Our target is the Hypervirulence associated protein TUDOR domain-containing protein.

Target sequence: MSDTLKVGDRVEWHSSGGTSIGKIKQKLTSPTHIKDHKVNASEEEPQYLVVSDKTGEEAAHKPEALKKLKGDKK

Starting nanobody, numbered sequentially along the chain: QVQLQESGGGLVQAGGSLRLSCAASGIIFSDDFVAWYRQTPGKQRERIAIIAAGGNINYVDSVKGRFTISRDDAKNTMYLQMNSLIPEDTAVYYCNLLRFLDGSAEDFWGRGTQVTVSS

All structures and binding effects here are computed predictions, so experiments might tell a different story.

## Mutant 1: position 100

We begin in the binder's CDR3 with p.Phe100Asp. The phenylalanine rests against target Lys23, Ile24, Lys25 and Val51.

The modeled complex suggests that this edit greatly loosens binding versus the starting design, our current lead. No reliable pose emerges. Lysines might seem to invite an acid, but their long hydrocarbon stems, together with the valine, probably make a surface better suited to a ring.

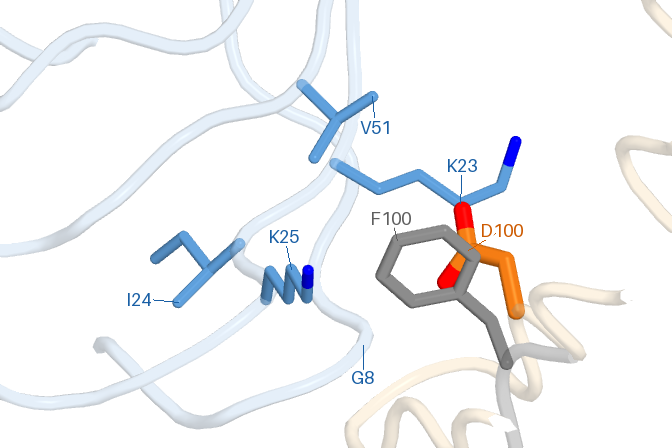
Here p.Phe100Asp is laid onto the earlier pose near target Lys23, Ile24, Lys25 and Val51, with the old side chain gray, the new one orange and target residues blue. Throughout, dashed lines are the polar contacts of just the one model drawn; a bond that most other predictions lack is treated as absent in the text.

## Mutant 2: position 105

Further along CDR3, p.Ala105Gly removes a methyl group that sits against target Lys25.

Introducing it is predicted to lower binding sharply, and the model cannot place the binder with confidence. Glycine may cost both that small contact and some of the loop's stiffness.

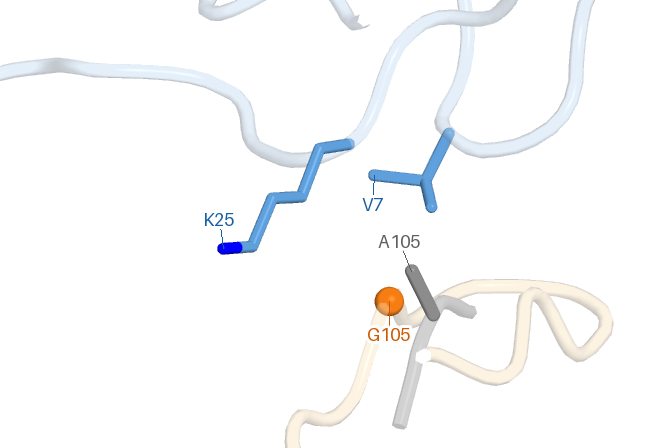
We see p.Ala105Gly with target Val7 and Lys25.

## Mutant 3: position 104

Next door, p.Ser104Lys replaces a CDR3 serine that only grazes target Val7.

This edit is expected to leave affinity essentially intact, so we keep the current lead. Lysine also just grazes Val7, apparently finding no partner for its charge. Binder Gly103 loses its backbone hydrogen bond to Val7, at no evident cost.

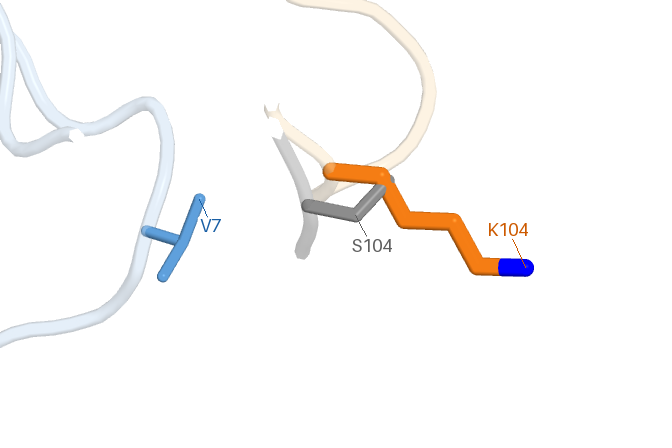
This is p.Ser104Lys beside target Val7.

## Mutant 4: position 101

Now consider p.Leu101Ser, also in CDR3. The leucine makes only glancing contact with target Val7 and Gly8.

Under this edit, predicted affinity moves upward, and the mutant becomes the current lead. Serine is just as peripheral, and binder Arg47 actually loses a hydrogen bond to the backbone of target Thr55. The contacts do not explain the gain, though a polar residue may suit a spot where leucine had little to cover.

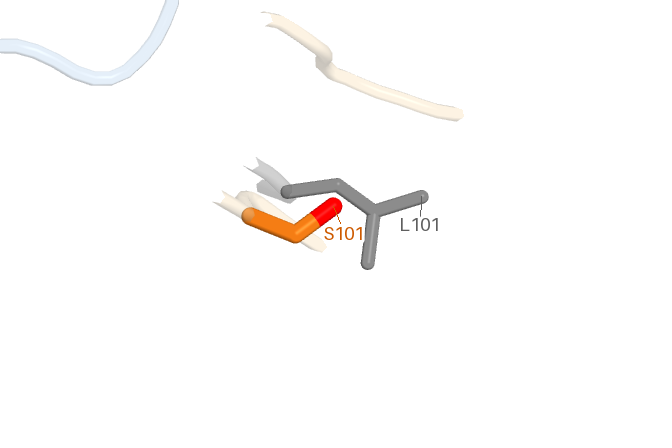
The view shows p.Leu101Ser, with no target residue close enough to draw.

## Mutant 5: position 103

With Ser101 in place, we try p.Gly103Asp. This CDR3 glycine forms a backbone-to-backbone hydrogen bond with target Val7.

The modeled complex suggests little change in binding, and the current lead stays. Aspartate loses that bond and merely brushes target Lys6 and Val7. Meanwhile, binder Asp102 trades its salt bridge with Lys6 for a backbone hydrogen bond, and binder Leu98 gains contact with target Val51. These gains and losses may roughly cancel.

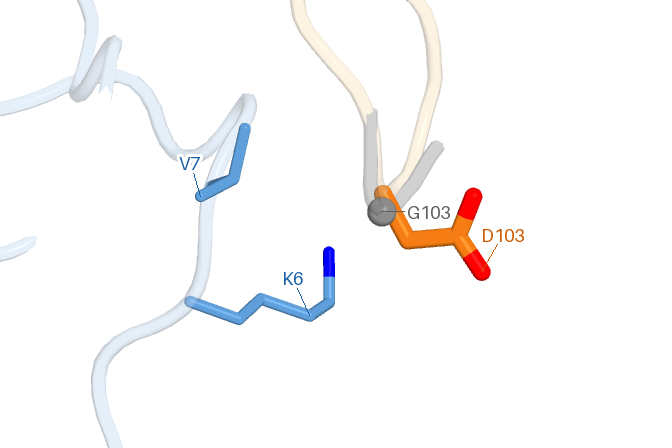
Here p.Gly103Asp appears with target Lys6 and Val7.

## Mutant 6: position 104

With p.Ser104Tyr, we put an aromatic ring in place of the serine at the edge of target Val7.

Introducing it should, by prediction, leave binding about where it is, and we do not keep it. The ring hardly engages Val7, so it probably buries little surface. Binder Ala105 slips off target Lys25, and binder Asp102 comes near the like-charged target Asp9, without a clear net penalty.

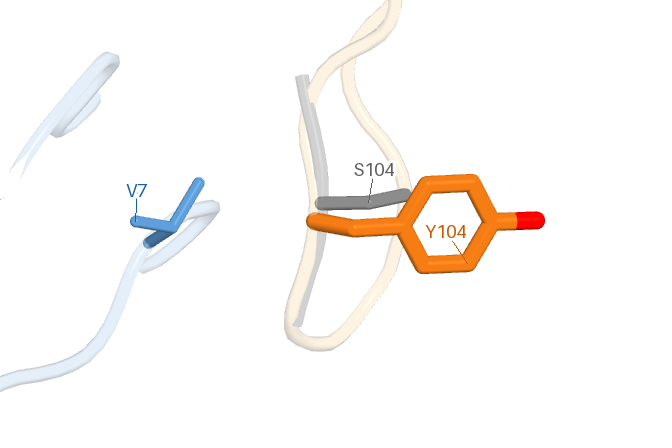
We see p.Ser104Tyr next to target Val7.

## Mutant 7: position 104

The edit p.Ser104Met offers a flexible, nonpolar chain at the same spot, where serine skims target Val7.

It is expected to leave affinity much the same, so serine remains. Methionine gets no better purchase on Val7, although binder Leu98 picks up contact with target Val51. This side chain seems to lie largely outside the interface.

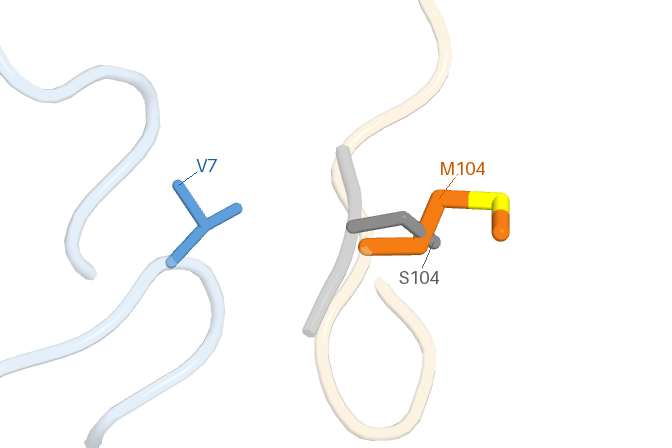
This is p.Ser104Met with target Val7.

## Mutant 8: position 52

Let's move to CDR2 and p.Ala52Asp. The binder's alanine lightly touches the target loop formed by Asp53, Lys54, Thr55 and Gly56.

Under this edit, predicted affinity falls steeply, and no dependable pose is found. Light contact need not mean spare room. Aspartate may crowd the loop, while also bringing its charge close to target Asp53.

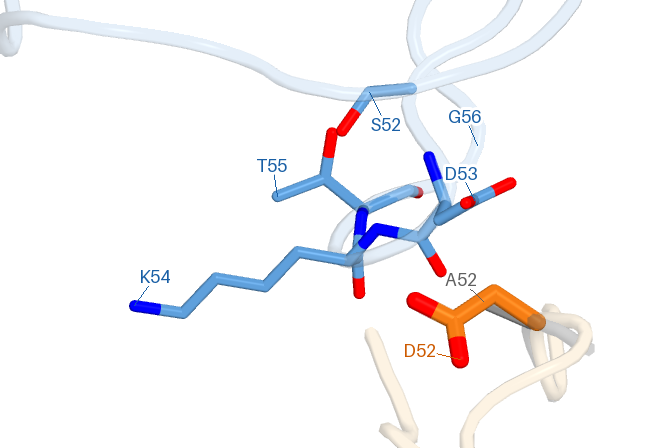
Here p.Ala52Asp is overlaid on the earlier pose, beside target Ser52 through Gly56.

## Mutant 9: position 33

In CDR1, p.Phe33Ala takes away a ring that lies across target Val51, Ser52, Asp53 and Gly56.

The modeled complex suggests that this loosens binding versus the current lead, and the binder's placement becomes uncertain. A methyl group presumably cannot cover the shallow stretch of surface that the ring does.

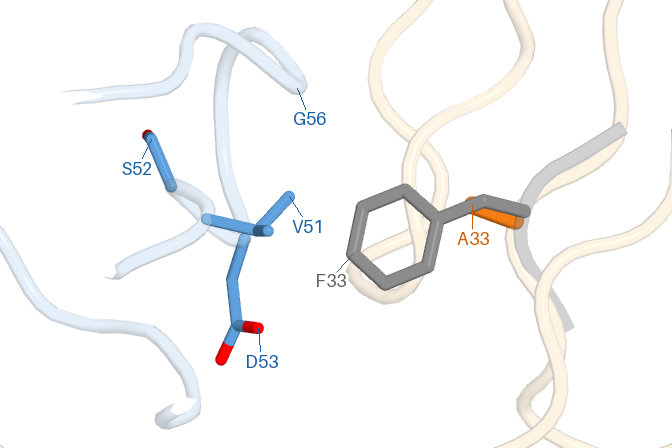
We see p.Phe33Ala facing target Val51, Ser52, Asp53 and Gly56.

## Mutant 10: position 53

Back in CDR2, we have p.Ala53Ile. The binder's alanine scarcely reaches target Asp53, which happens to share its number.

Introducing isoleucine is predicted to raise binding, giving us a new current lead. It presses against Asp53, and the two backbones now share a hydrogen bond. Binder Leu98 also gains contact with target Val51. The branched side chain probably adds buried surface and may steady the backbone in a shape that favors pairing.

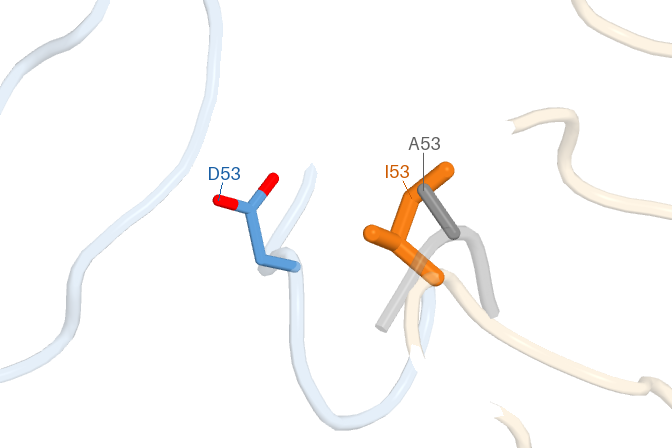
The view shows p.Ala53Ile against target Asp53.

## Mutant 11: position 52

On the lead carrying Ser101 and Ile53, we test p.Ala52Asn. The binder's alanine now nestles against target Lys54 and Thr55.

This edit is expected to lower affinity severely, and it yields no trustworthy pose. Asparagine is neutral, so charge alone is unlikely to account for the aspartate result. Extra size, or a polar group in a tight space, would fit both.

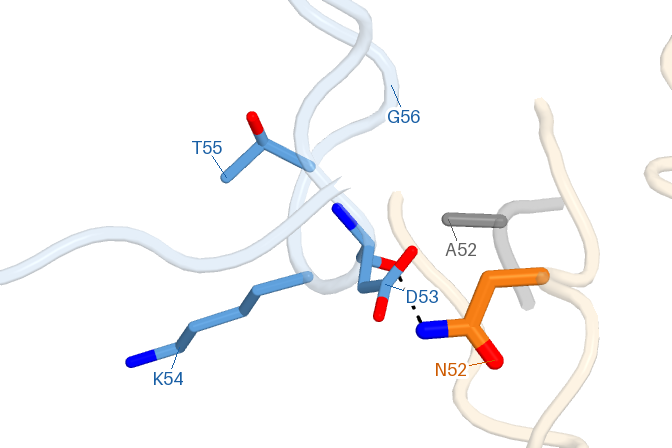
Here p.Ala52Asn sits by target Asp53, Lys54, Thr55 and Gly56.

## Mutant 12: position 56

Staying in CDR2, p.Asn56Tyr replaces an asparagine that hydrogen-bonds to the backbone of target Lys54.

Under this edit, computed affinity rises, and we carry it forward in the current lead. Tyrosine lies against Lys54, while binder Asn58 picks up a hydrogen bond to that residue's backbone. Aromatic rings pair well with lysine side chains, so the binder likely gains packing while a neighbor takes over the polar job.

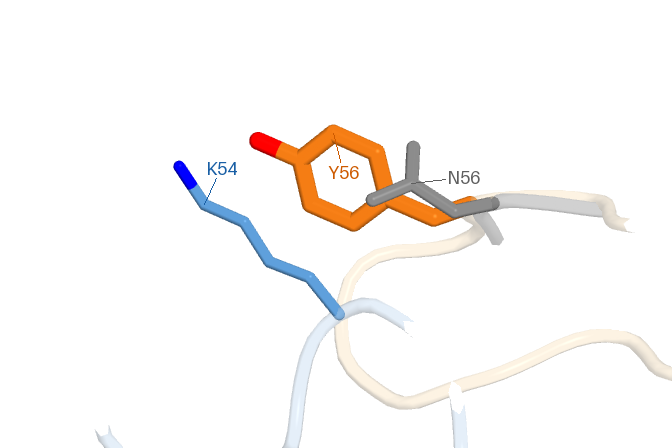
This is p.Asn56Tyr alongside target Lys54.

## Mutant 13: position 52

Now p.Ala52Arg puts a long, positive side chain where the binder's alanine meets target Lys54 and Thr55.

The modeled complex suggests much looser binding than the current lead's, with no convincing pose. Acidic, neutral and basic replacements have all fared badly here. Each is larger and more polar than alanine, which points to a cramped site.

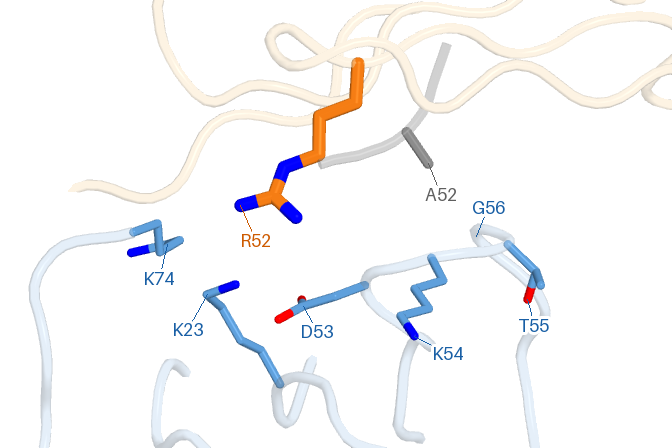
Here p.Ala52Arg is laid onto the earlier pose, with target Lys23, Asp53 through Gly56, and Lys74.

## Mutant 14: position 102

We return to CDR3 for p.Asp102Trp. The aspartate forms a salt bridge with target Lys6, but also lies near the like-charged target Asp9.

Introducing tryptophan is predicted to lower binding drastically, and the model settles on no firm pose. Any relief from repulsion seems outweighed. The salt bridge alone may not be the reason, since mutant 5 gives it up at little net cost; the bulky ring may also disrupt the loop.

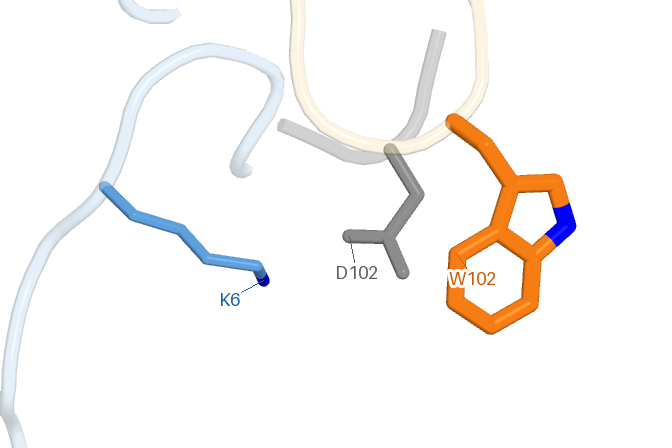
We see p.Asp102Trp overlaid on the earlier pose near target Lys6.

## Mutant 15: position 33

We revisit p.Phe33Ala, now with Ile53 and Tyr56 in the binder. The CDR1 ring still covers target Val51, Ser52, Asp53 and Gly56.

The edit is expected to lower affinity, this time by a large margin, and again the pose is unreliable. Evidently the new CDR2 contacts cannot stand in for this ring.

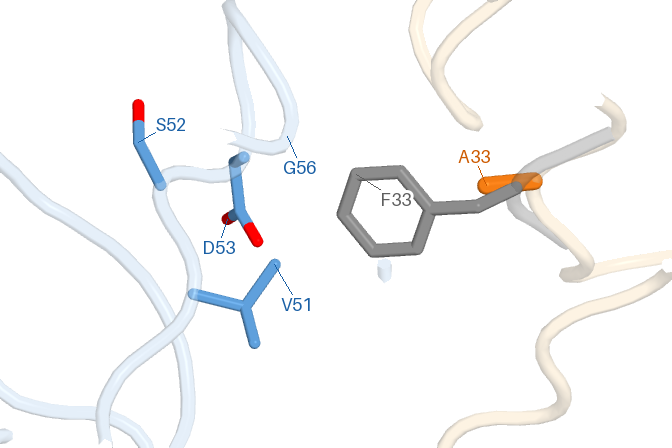
Here p.Phe33Ala is laid onto the earlier pose, facing target Val51, Ser52, Asp53 and Gly56.

## Mutant 16: position 33

The edit p.Phe33Tyr adds a hydroxyl to that same ring over target Val51, Ser52, Asp53 and Gly56.

Under it, predicted affinity moves downward, so phenylalanine stays. Tyrosine keeps the packing and even adds a hydrogen bond to the backbone of Ser52, so the contacts alone do not explain the drop. Perhaps that bond fails to repay the cost of stripping water from the hydroxyl.

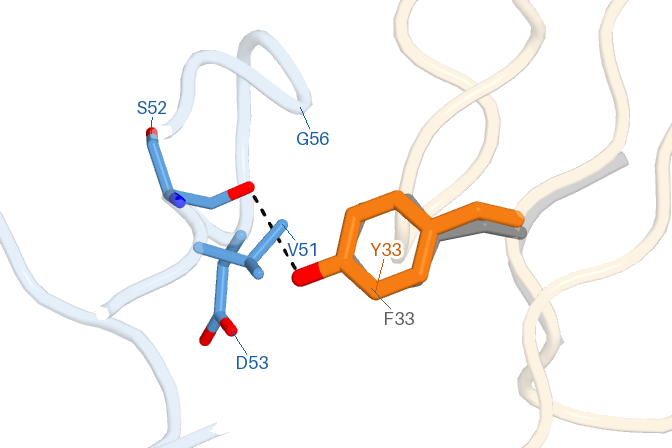
The view shows p.Phe33Tyr with target Val51, Ser52, Asp53 and Gly56.

## Mutant 17: position 53

In CDR2, p.Ile53Asn swaps out the isoleucine that leans on target Asp53 and pairs with its backbone.

The modeled complex suggests that this loosens binding greatly versus the current lead. Yet asparagine keeps both interactions and adds another hydrogen bond to Asp53. The cause is not visible in the contacts, but isoleucine's nonpolar, branched shape may be worth more than a bond that water could supply equally well.

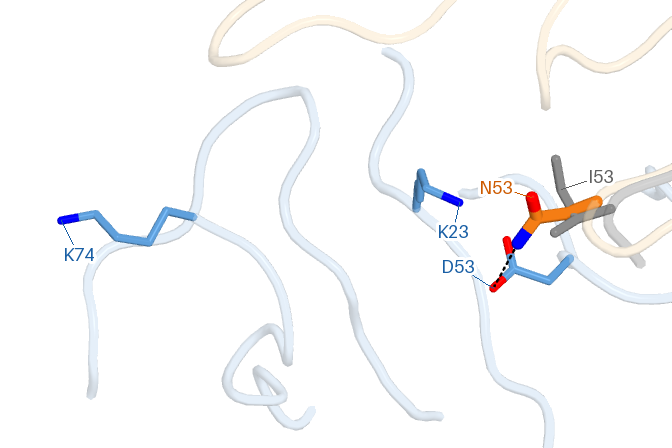
This is p.Ile53Asn with target Lys23, Asp53 and Lys74.

## Mutant 18: position 107

With p.Asp107Gln, we neutralize a CDR3 residue that forms a salt bridge with target Lys25.

Introducing it is predicted to leave binding roughly intact, and the current lead stands. Glutamine only brushes Lys25, and binder Leu98 loses contact with target Val51. The salt bridge seems to contribute little, as is common when charges are exposed to water.

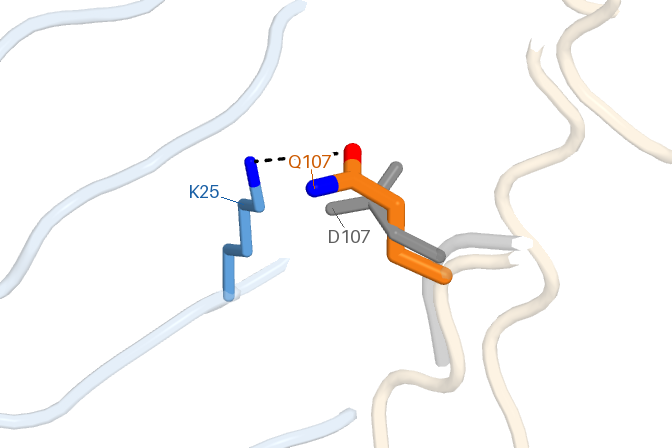
We see p.Asp107Gln beside target Lys25.

## Mutant 19: position 104

Consider p.Ser104Trp, in CDR3, where the serine lightly skims target Val7 and Gly8.

This edit is expected to lower affinity, so we set it aside. Tryptophan makes only marginal contact with Val7, which offers no clear explanation. Lysine, tyrosine and methionine were tolerated on earlier leads, so either this larger ring or the changed background may matter.

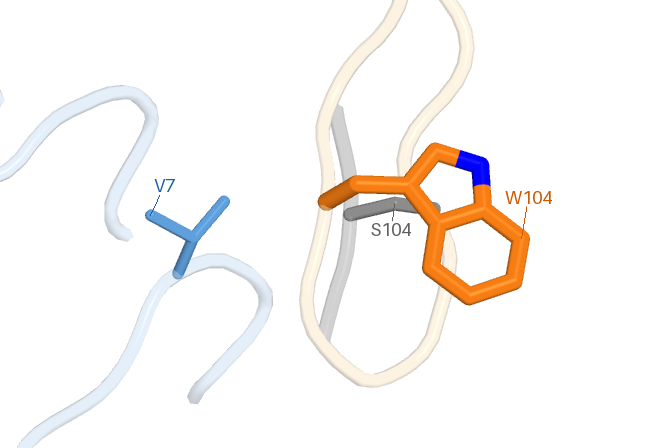
Here p.Ser104Trp appears with target Val7.

## What the predictions favor

Our best design overall is mutant 12, which carries p.Leu101Ser, p.Ala53Ile and p.Asn56Tyr. It is predicted to bind far better than the starting nanobody, though confidence in its modeled interface is only moderate.

Its sequence is: QVQLQESGGGLVQAGGSLRLSCAASGIIFSDDFVAWYRQTPGKQRERIAIIAIGGYINYVDSVKGRFTISRDDAKNTMYLQMNSLIPEDTAVYYCNLLRFSDGSAEDFWGRGTQVTVSS

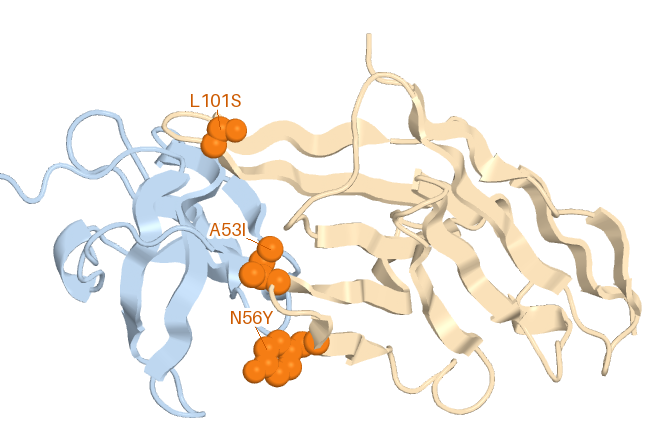
The whole final complex has the target in pale blue, the binder in pale orange and the side chains that differ from the start as orange spheres.

So what does this target want? The predictions favor nonpolar cover around its Val51. Binder Phe33 spans Val51 and the adjoining loop, while Phe100 covers Val51, Lys23 and Lys25. Leu98 and Ala105 add packing on Lys25.

Along the target loop from Asp53 to Gly56, they favor a small alanine at binder position 52, a branched hydrophobic residue at 53 and an aromatic ring at 56. Binder Asn58 and framework Arg47 hydrogen-bond to that loop's backbone, and Arg47 pairs with target Glu57, though neither binder residue was varied.

Near target Lys6 and Val7, the binder does best in these models with serine at 101, and with aspartate rather than tryptophan at 102. Positions 103, 104 and 107 allow some change, but none of the replacements brings a gain.

The predictions argue against larger polar residues at binder position 52, alanine at 33, aspartate at 100, glycine at 105 and tryptophan at 104. They also caution against chasing hydrogen bonds with tyrosine at 33 or asparagine at 53, where well-fitted nonpolar side chains are expected to bind better.